# Shaping a nanobody against SpoVG

The end of a helix poses a mixed chemical problem for a binder. Its backbone offers polar groups that the helix itself no longer pairs, while acidic, basic and hydrophobic side chains crowd close by. A partner has to cover the greasy patches without leaving polar atoms stranded away from water. The site considered here, on the septation protein SpoVG from the Bacteroidota/Chlorobiota group, combines such a helix end with neighbouring strands and loops.

The target sequence is: MRVLNMKKFSGSNHLRAFFDVETTEEITIKGFKIADGKNGLFIAPPSDQDKNDKKKYWDKVKMPRELKEKLTTMALAEYEKLSG

The starting nanobody is: QVQLVESGGGSVQAGGSLRLSCAASGRTGSLLTMAWFRQAPGKERENVAVIKLYSGRTYYAESVKGRFTISRDNAKNTVYLQMNSLKPEDTAVYYCAATKNSYRVPRSPELYDYWGQGTQVTVSS

Computed backbone of the complex, before any changes:
């Protein structure tokens, strides 16, 4: 599993970056995010906005907890490398 | 919203060792990089060491390379500076600094958002 195409986002104080994930099967999942929440930085999968509640989003990708933790570490390590 | 507190400064004879600590508190979960700076009387504040909190990658000023080691705890809330083979020219106020912005190797003071109050290190001949 690889993190690809890490790019900073400057349009929001909560959304910090976008990135893509290549699985071991060579599937590229686009549109993962790094966000800054109440408890610090976290990753979010690609999601759809709820039709009836514009503040609600539905994840398009689910991952086991262990895999999400591994991906989080990988993504934040890539993010910290980016130039200002 | 982030407070940094240095400790471990003091006086030591040349050739000695000191270990500095920097405890971060508040909204620390957004921090990406921490660093040590130092300022001797009449001189500009200079970078001593940098640590990337997620990768653990470290960078050092040439003048301290091989003598100083920057490290962090598992929670990434405390950063250390182990100073070995100290020289009189290492005498300075040492400052801990942190940033939540991504930079490859942030060595300039203006790139850091949070600063501690400083701790004095004095190395006598």
């Amino acid at each position: 599993m690889r993190v690809l195409n890490m790019k900073k986002f400057s349009g929001s104080n909560h959304l910090r970056a976008f990135f893509d994930v290549e699985t071991t099967e060579e599937i590229t999942i686009k549109g993962f995010k790094i966000a800054d929440g109440k408890n610090g930085l976290f990753i979010a999968p690609p999601s759809d906005q709820d039709k009836n509640d514009k503040k609600k989003y539905w994840d398009k990708v689910k991952m086991p907890r262990e895999l999400k933790e591994k991906l989080t570490t990988m993504a934040l390590a890539e993010y910290e490398k980016l130039s200002g | 919203q982030v407070q940094l507190v240095e400790s471990g400064g003091g006086s030591v004879q040349a050739g000695g060792s000191l270990r500095l600590s920097c405890a971060a508190s508040g909204r620390t979960g957004s921090l990406l990089t921490m660093a040590w700076f130092r300022q001797a009387p009449g001189k500009e504040r200079e970078n001593v060491a940098v640590i990337k909190l997620y990768s653990g990658r470290t960078y050092y000023a040439e003048s301290v390379k091989g003598r100083f080691t920057i490290s962090r705890d598992n929670a990434k809330n405390t950063v250390y500076l182990q100073m070995n083979s100290l020289k009189p020219e290492d005498t300075a106020v040492y400052y801990c600094a942190a940033t939540k912005n991504s930079y490859r190797v942030p060595r300039s003071p203006e790139l850091y958002d949070y600063w501690g109050q400083g701790t004095q290190v004095t190395v006598s001949s």

Residues are numbered sequentially along each chain, so nanobody positions do not follow an antibody numbering scheme. All complexes here are computer models, and every binding outcome is a prediction drawn from them, not a measurement.

At the start, the nanobody's CDR1 loop lies against target D36 and L41 and reaches across to Y79 and E80. CDR2 meets the helix around target L76, A77 and E80. CDR3 touches the last residues of the target chain, L82 and G84, along with K8 and R16. Each variant makes one change to the parent, meaning the best design so far, and is compared with it.

## CDR3 and CDR2 along the terminal helix

The first change, S102T in CDR3, is predicted to be helpful. In the parent, S102 hydrogen-bonds to target K8 through both side chain and backbone, bonds to the backbones of L82 and G84, and rests against Y79, E80 and L82. Threonine keeps the side-chain bond to K8, the bond to the L82 backbone and the packing on Y79 and L82, but gives up the rest. Elsewhere, binder R27 gains a hydrogen bond to the backbone of target K38, and the backbone of binder L53 gains one to E80.

Threonine retains serine's hydroxyl and adds a methyl group that restricts its motion. The benefit may come from a small resettling of the whole interface, since the position itself loses contacts. This variant becomes the parent.

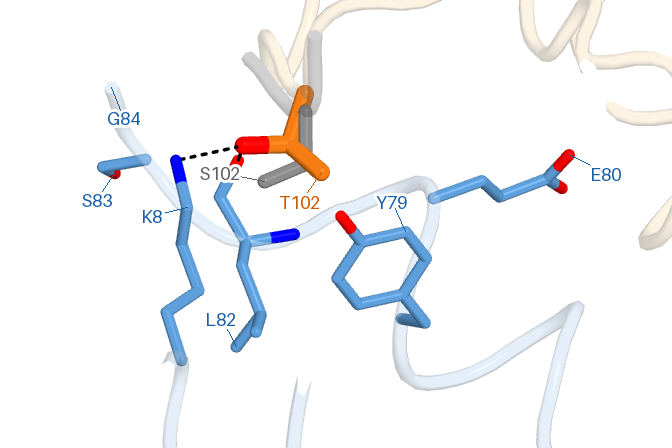
S102T beside target K8, Y79, E80 and L82, with the old side chain in gray, the new one in orange and target residues in blue. In every panel, a dashed line is a polar contact in that particular model; the text counts only contacts that most of the models share.

Y54F in CDR2 is predicted to be harmless, though it brings no gain. The tyrosine lies against target L76, A77 and E80, and its backbone hydrogen-bonds to E80. Phenylalanine preserves all of this except the A77 contact, while binder R27 loses its bond to the K38 backbone. The ring and backbone seem to do the work here, with little need for the hydroxyl. The parent keeps Y54.

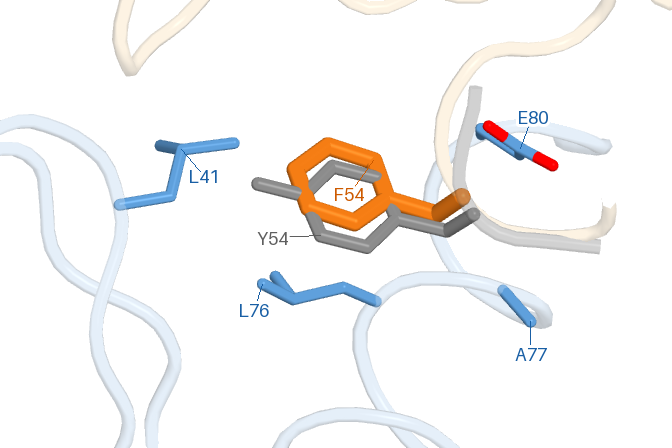
Y54F with target L41, L76, A77 and E80.

With T102I, the modelled interface deteriorates. The parent's threonine bonds to target K8 and the L82 backbone, whereas the isoleucine variant cannot be placed reliably, so it has no new contacts to read. Isoleucine is branched like threonine, but it is larger and lacks a hydroxyl. The likely lesson is that hydrophobic bulk cannot replace hydrogen bonding at this spot. T102 stays.

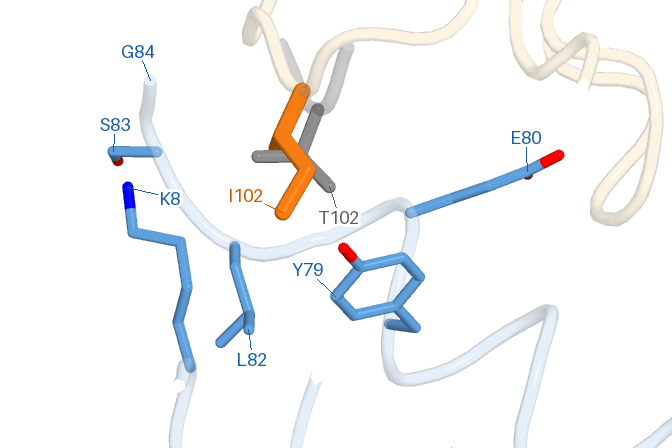
T102I among target K8, Y79, E80, L82, S83 and G84.

At the same position, T102E is predicted to be very harmful, and no dependable binding pose emerges. A glutamate might seem a natural partner for target K8. However, it reaches much farther than threonine, cannot donate a hydrogen bond to a backbone carbonyl, and brings negative charge close to target E80. Any of these could outweigh the attraction to the lysine, and the change is dropped.

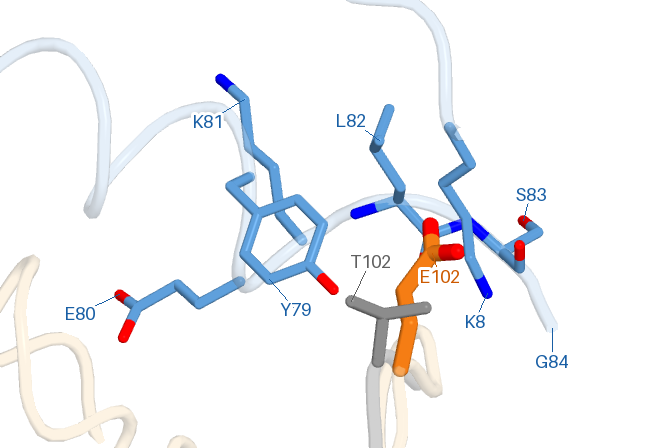
The T102E variant laid onto the parent's pose, near target K8, Y79, E80, K81 and L82.

Farther along CDR3, R104N makes no appreciable difference to the prediction. The arginine only grazes target K81 and L82, and the asparagine only grazes K81. Binder R27 also loses its hydrogen bond to the backbone of target G37. Removing a positive charge near a lysine could help in principle, but this side chain appears too peripheral to matter. The parent retains R104.

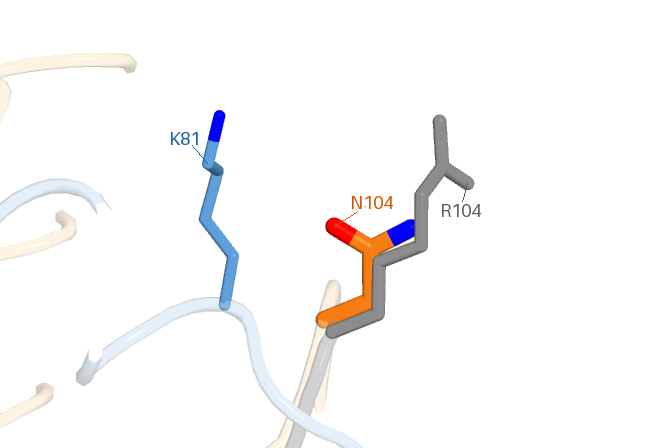
R104N next to target K81.

## CDR1 at the strands, CDR2 at the helix

The modelled interface deteriorates sharply with G29A in CDR1. The parent's glycine forms a backbone-to-backbone hydrogen bond with target L41, and the alanine variant finds no convincing placement. Glycine allows very close approach and can adopt backbone angles that other residues resist. A single methyl group may therefore either obstruct the pairing with the strand or distort the loop that presents it. G29 is kept.

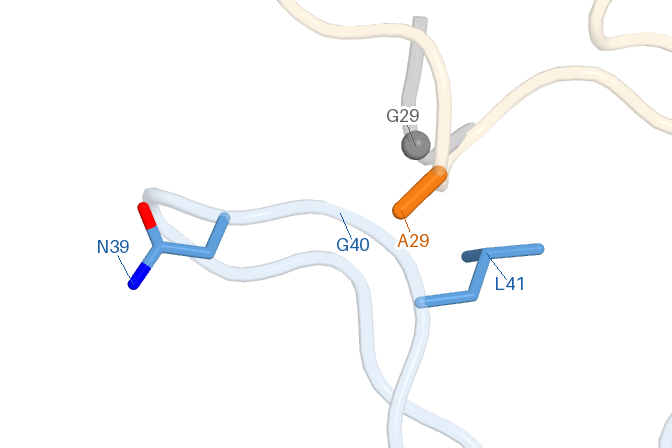
G29A alongside target N39, G40 and L41.

Next door, S30A is predicted to be harmful. Serine hydrogen-bonds to target D36, and its hydroxyl is a good donor for that carboxylate. Alanine removes just this group, and the position of the nanobody becomes uncertain. Because the change adds no bulk, the missing hydrogen bond is the simplest explanation. The serine remains.

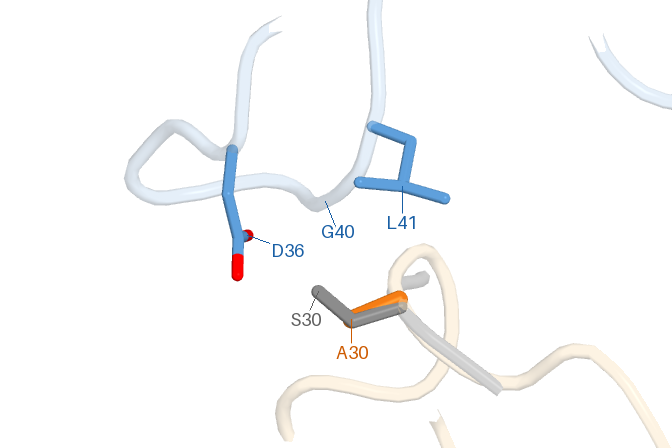
S30A with target D36, G40 and L41.

K52R in CDR2 improves the modelled interface. The lysine hydrogen-bonds to the backbone of target E80 and lies against that residue. Arginine does both and extends its packing to K81, while binder T102 regains contact with E80. The positive charge is unchanged, and it suits the end of a helix, where carbonyl oxygens point outward. Arginine's broad, flat guanidinium group probably covers this surface better than lysine's small tip. The variant, carrying T102 and R52, is the new parent.

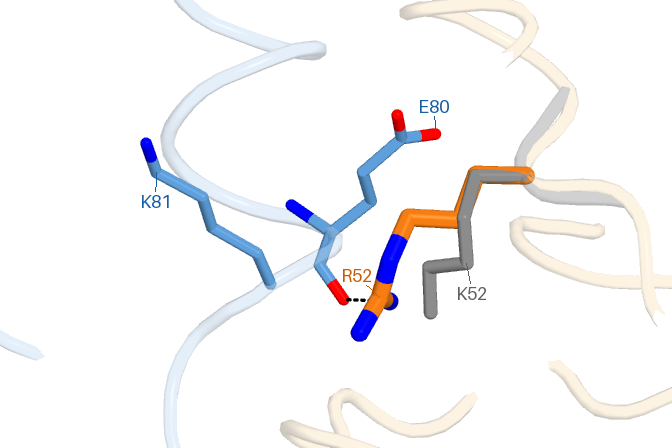
K52R against target E80 and K81.

Back in CDR1, L32A is predicted to do severe harm. The leucine touches target L41, Y79 and E80, bridging a strand and the helix with one hydrophobic side chain. With alanine, the model no longer settles on a trustworthy complex. The shorter side chain presumably leaves a gap over L41 and the Y79 ring, where leucine can exclude water. L32 stays in place.

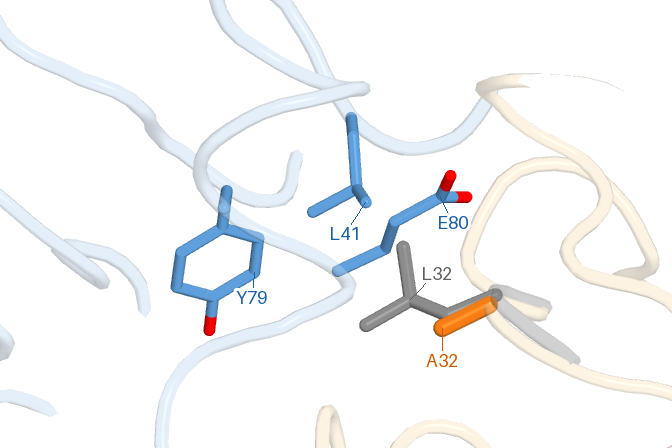
The L32A variant superimposed on the parent's pose, with target L41, Y79 and E80.

S55D in CDR2 makes the modelled interface deteriorate greatly. Serine hydrogen-bonds to target E80 through both its backbone and its side chain, while the aspartate variant lacks a reliable pose. The change replaces a small hydroxyl donor with a larger group that normally only accepts hydrogen bonds. Losing that close fit is a plausible cause, and repulsion between two carboxylates may add to it. The parent keeps S55.

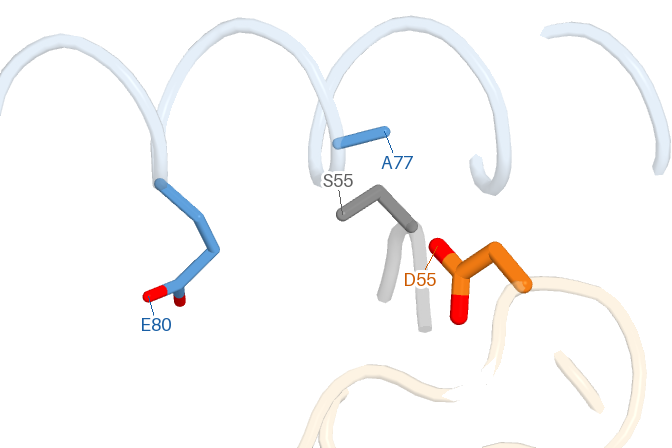
S55D near target A77 and E80.

## The polar contacts around K8, D36 and E80

T102N is predicted to be strongly harmful. In the current parent, threonine hydrogen-bonds to target K8 and to the backbones of L82 and S83, and it nestles against Y79, E80 and L82. Asparagine is neutral and can both donate and accept hydrogen bonds, yet its variant yields no credible binding arrangement. Polarity alone is apparently insufficient. The amide is bulkier than a hydroxyl and sits farther from the backbone, which may put it out of register with these partners. The change is discarded.

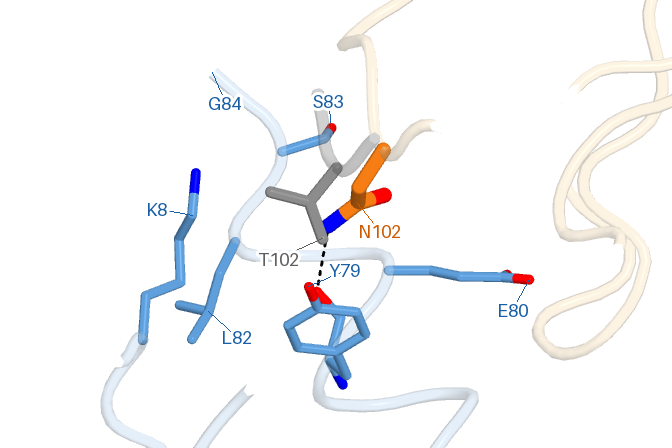
T102N surrounded by target K8, Y79, E80, L82, S83 and G84.

For S55R, the prediction is also one of great harm. Arginine could in principle form a salt bridge with target E80, but the serine's paired hydrogen bonds give way to a complex that cannot be modelled with confidence. Since both a negative and a positive replacement fare badly, charge alone cannot explain this position. A short hydroxyl side chain that holds the backbone close to E80 seems to be what fits, and S55 is retained.

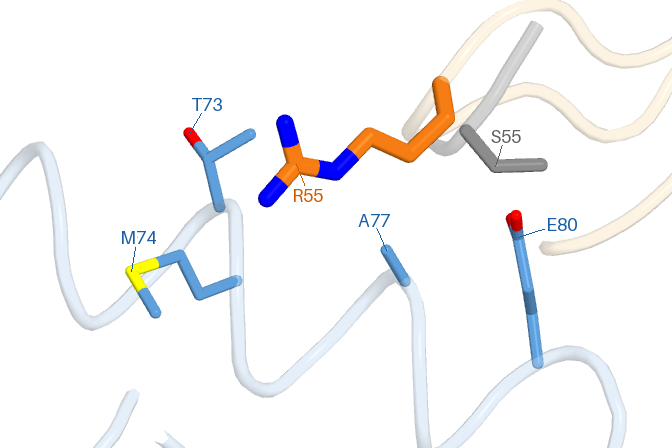
The S55R variant laid onto the parent's pose, beside target T73, M74, A77 and E80.

Under S30T, the modelled interface deteriorates badly. Threonine still has a hydroxyl that could take over serine's bond to target D36, but the variant has no well-defined pose. Its extra methyl may crowd the nearby target backbone or turn the hydroxyl away. Together with the alanine result, this suggests that position 30 needs both the hydroxyl and a slim shape. The same substitution that helps at position 102 is thus unwelcome here, and S30 stays.

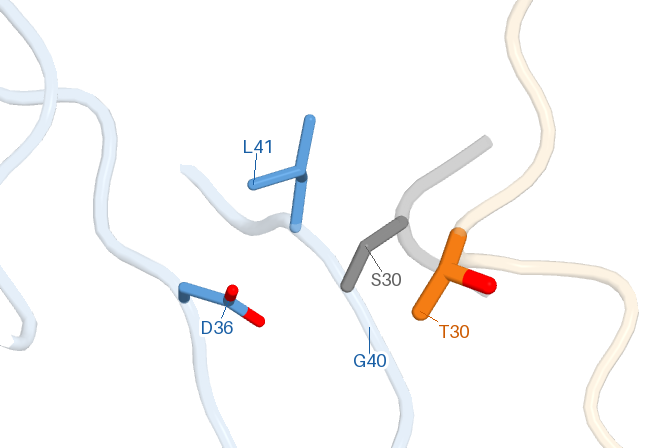
S30T facing target D36, G40 and L41.

T102R is predicted to be very harmful. Threonine's network with target K8, L82 and S83 is exchanged for an uncertain placement. Arginine is long and would bring positive charge toward K8, but acidic, neutral and hydrophobic replacements all fare poorly too. The explanation that covers them all is a tight site suited to a small side chain with a hydroxyl. The parent is unchanged.

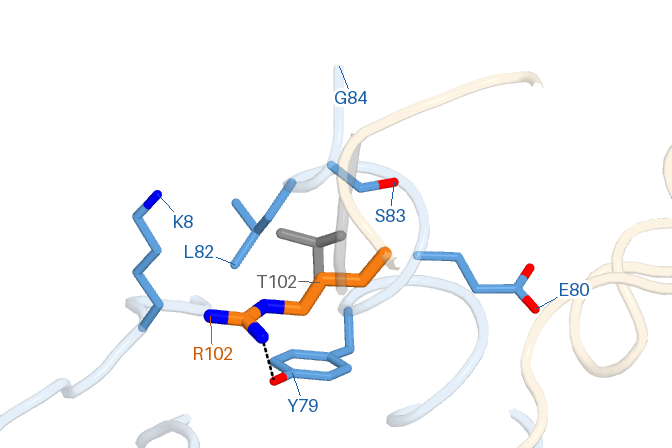
T102R with target K8, Y79, E80, L82, S83 and G84.

## The helix tip and the rim of the site

Y103T in CDR3 is predicted to be helpful. The tyrosine makes a backbone-to-backbone hydrogen bond with target L82 and leans on G84. Threonine gives up the G84 contact, keeps the L82 bond and adds a second backbone-to-backbone bond, to E80. The smaller side chain may let the loop lie closer to the helix end, so that main-chain pairing more than repays the loss of the ring. This variant becomes the parent, with R52, T102 and T103.

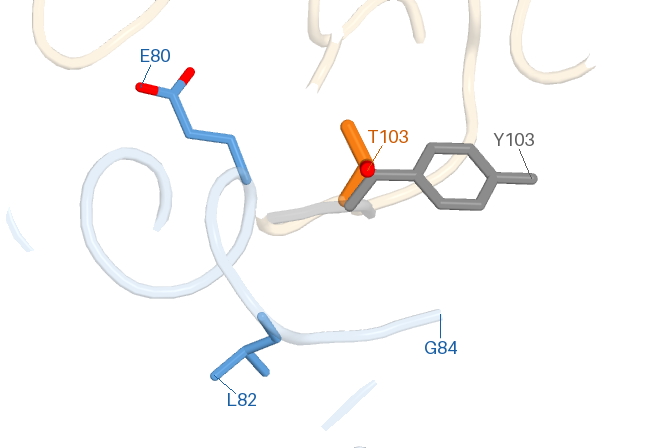
Y103T near target E80, L82 and G84.

The modelled interface deteriorates severely with R52P. Arginine bonds to the backbone of target E80 and covers E80 and K81, whereas the proline variant cannot be positioned with any assurance. Proline has neither the reach nor the donor groups of lysine and arginine. Its ring also constrains the backbone, which could disturb binder residues 53 to 55 and their bonds to E80. R52 is kept.

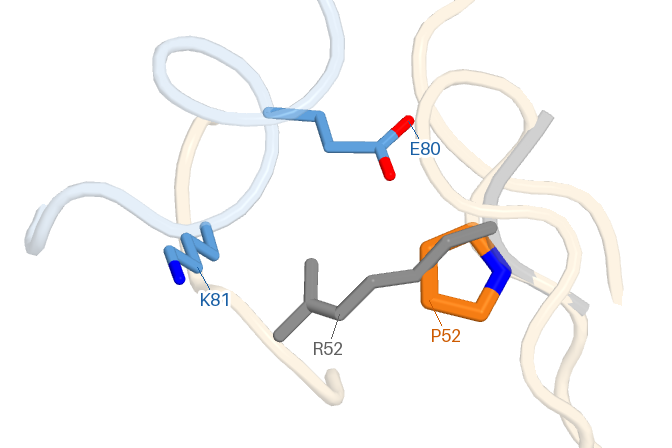
The R52P variant superimposed on the parent's pose, with target E80 and K81.

R27K in CDR1 is predicted to be harmless, with no advantage over the parent. By this stage the arginine merely brushes target K38, and the lysine makes no persistent target contact. Elsewhere, binder R104 comes to rest against target S83. The bonds made by R27 come and go in other variants with little effect, which suggests that it contributes little. The parent keeps its arginine.

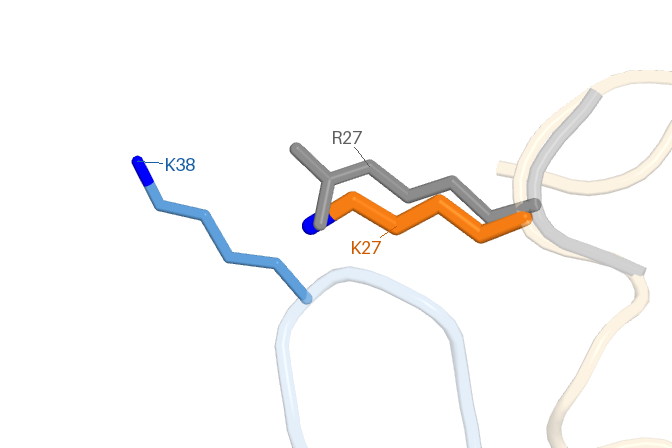
R27K beside target K38.

## What the SpoVG site asks of a binder

The best design overall carries K52R, S102T and Y103T. It is predicted to be far better than the starting nanobody, although confidence in its modelled interface is only moderate.

Its sequence is: QVQLVESGGGSVQAGGSLRLSCAASGRTGSLLTMAWFRQAPGKERENVAVIRLYSGRTYYAESVKGRFTISRDNAKNTVYLQMNSLKPEDTAVYYCAATKNTTRVPRSPELYDYWGQGTQVTVSS

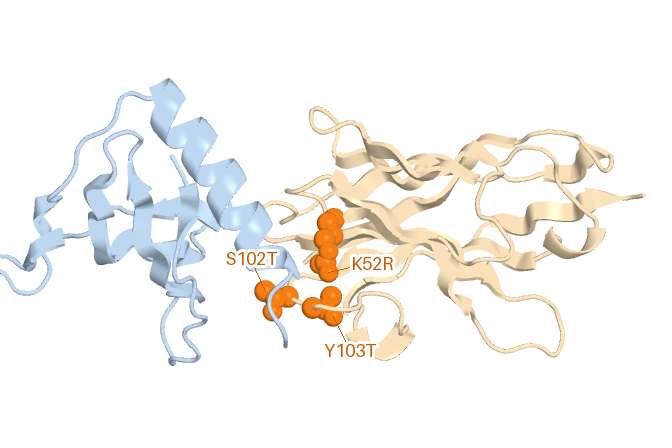
The whole final complex, with the target in pale blue, the binder in pale orange and the changed side chains R52, T102 and T103 as orange spheres.

The predictions favor a binder organized around target E80 and the helix end that follows it. In CDR2, position 52 is best served by a long, positive hydrogen-bond donor, with arginine preferred to lysine. The backbones of binder residues 53 to 55 all bond to E80, and serine at 55 adds a short side-chain bond. An aromatic ring at 54 lies on target L76, and either tyrosine or phenylalanine will do.

In CDR3, the models favor a small hydroxyl side chain at 102, ideally threonine, to link target K8 with the backbone of L82 and S83. Threonine is also preferred at 103, where the binder backbone pairs with E80 and L82. In CDR1, they favor glycine at 29 for backbone pairing with target L41, serine at 30 for D36, and leucine at 32 to span L41 and Y79. Binder positions 27 and 104 appear peripheral and tolerate the changes tried.

The changes to avoid, on these predictions, are added bulk at 29 and 30, loss of the hydroxyl at 30, 55 or 102, a smaller side chain at 32, and proline at 52. Charged replacements at 55 and 102 are disfavored even when an opposite charge lies nearby on the target, probably because this site depends on closely fitted hydrogen bonds more than on charge pairing.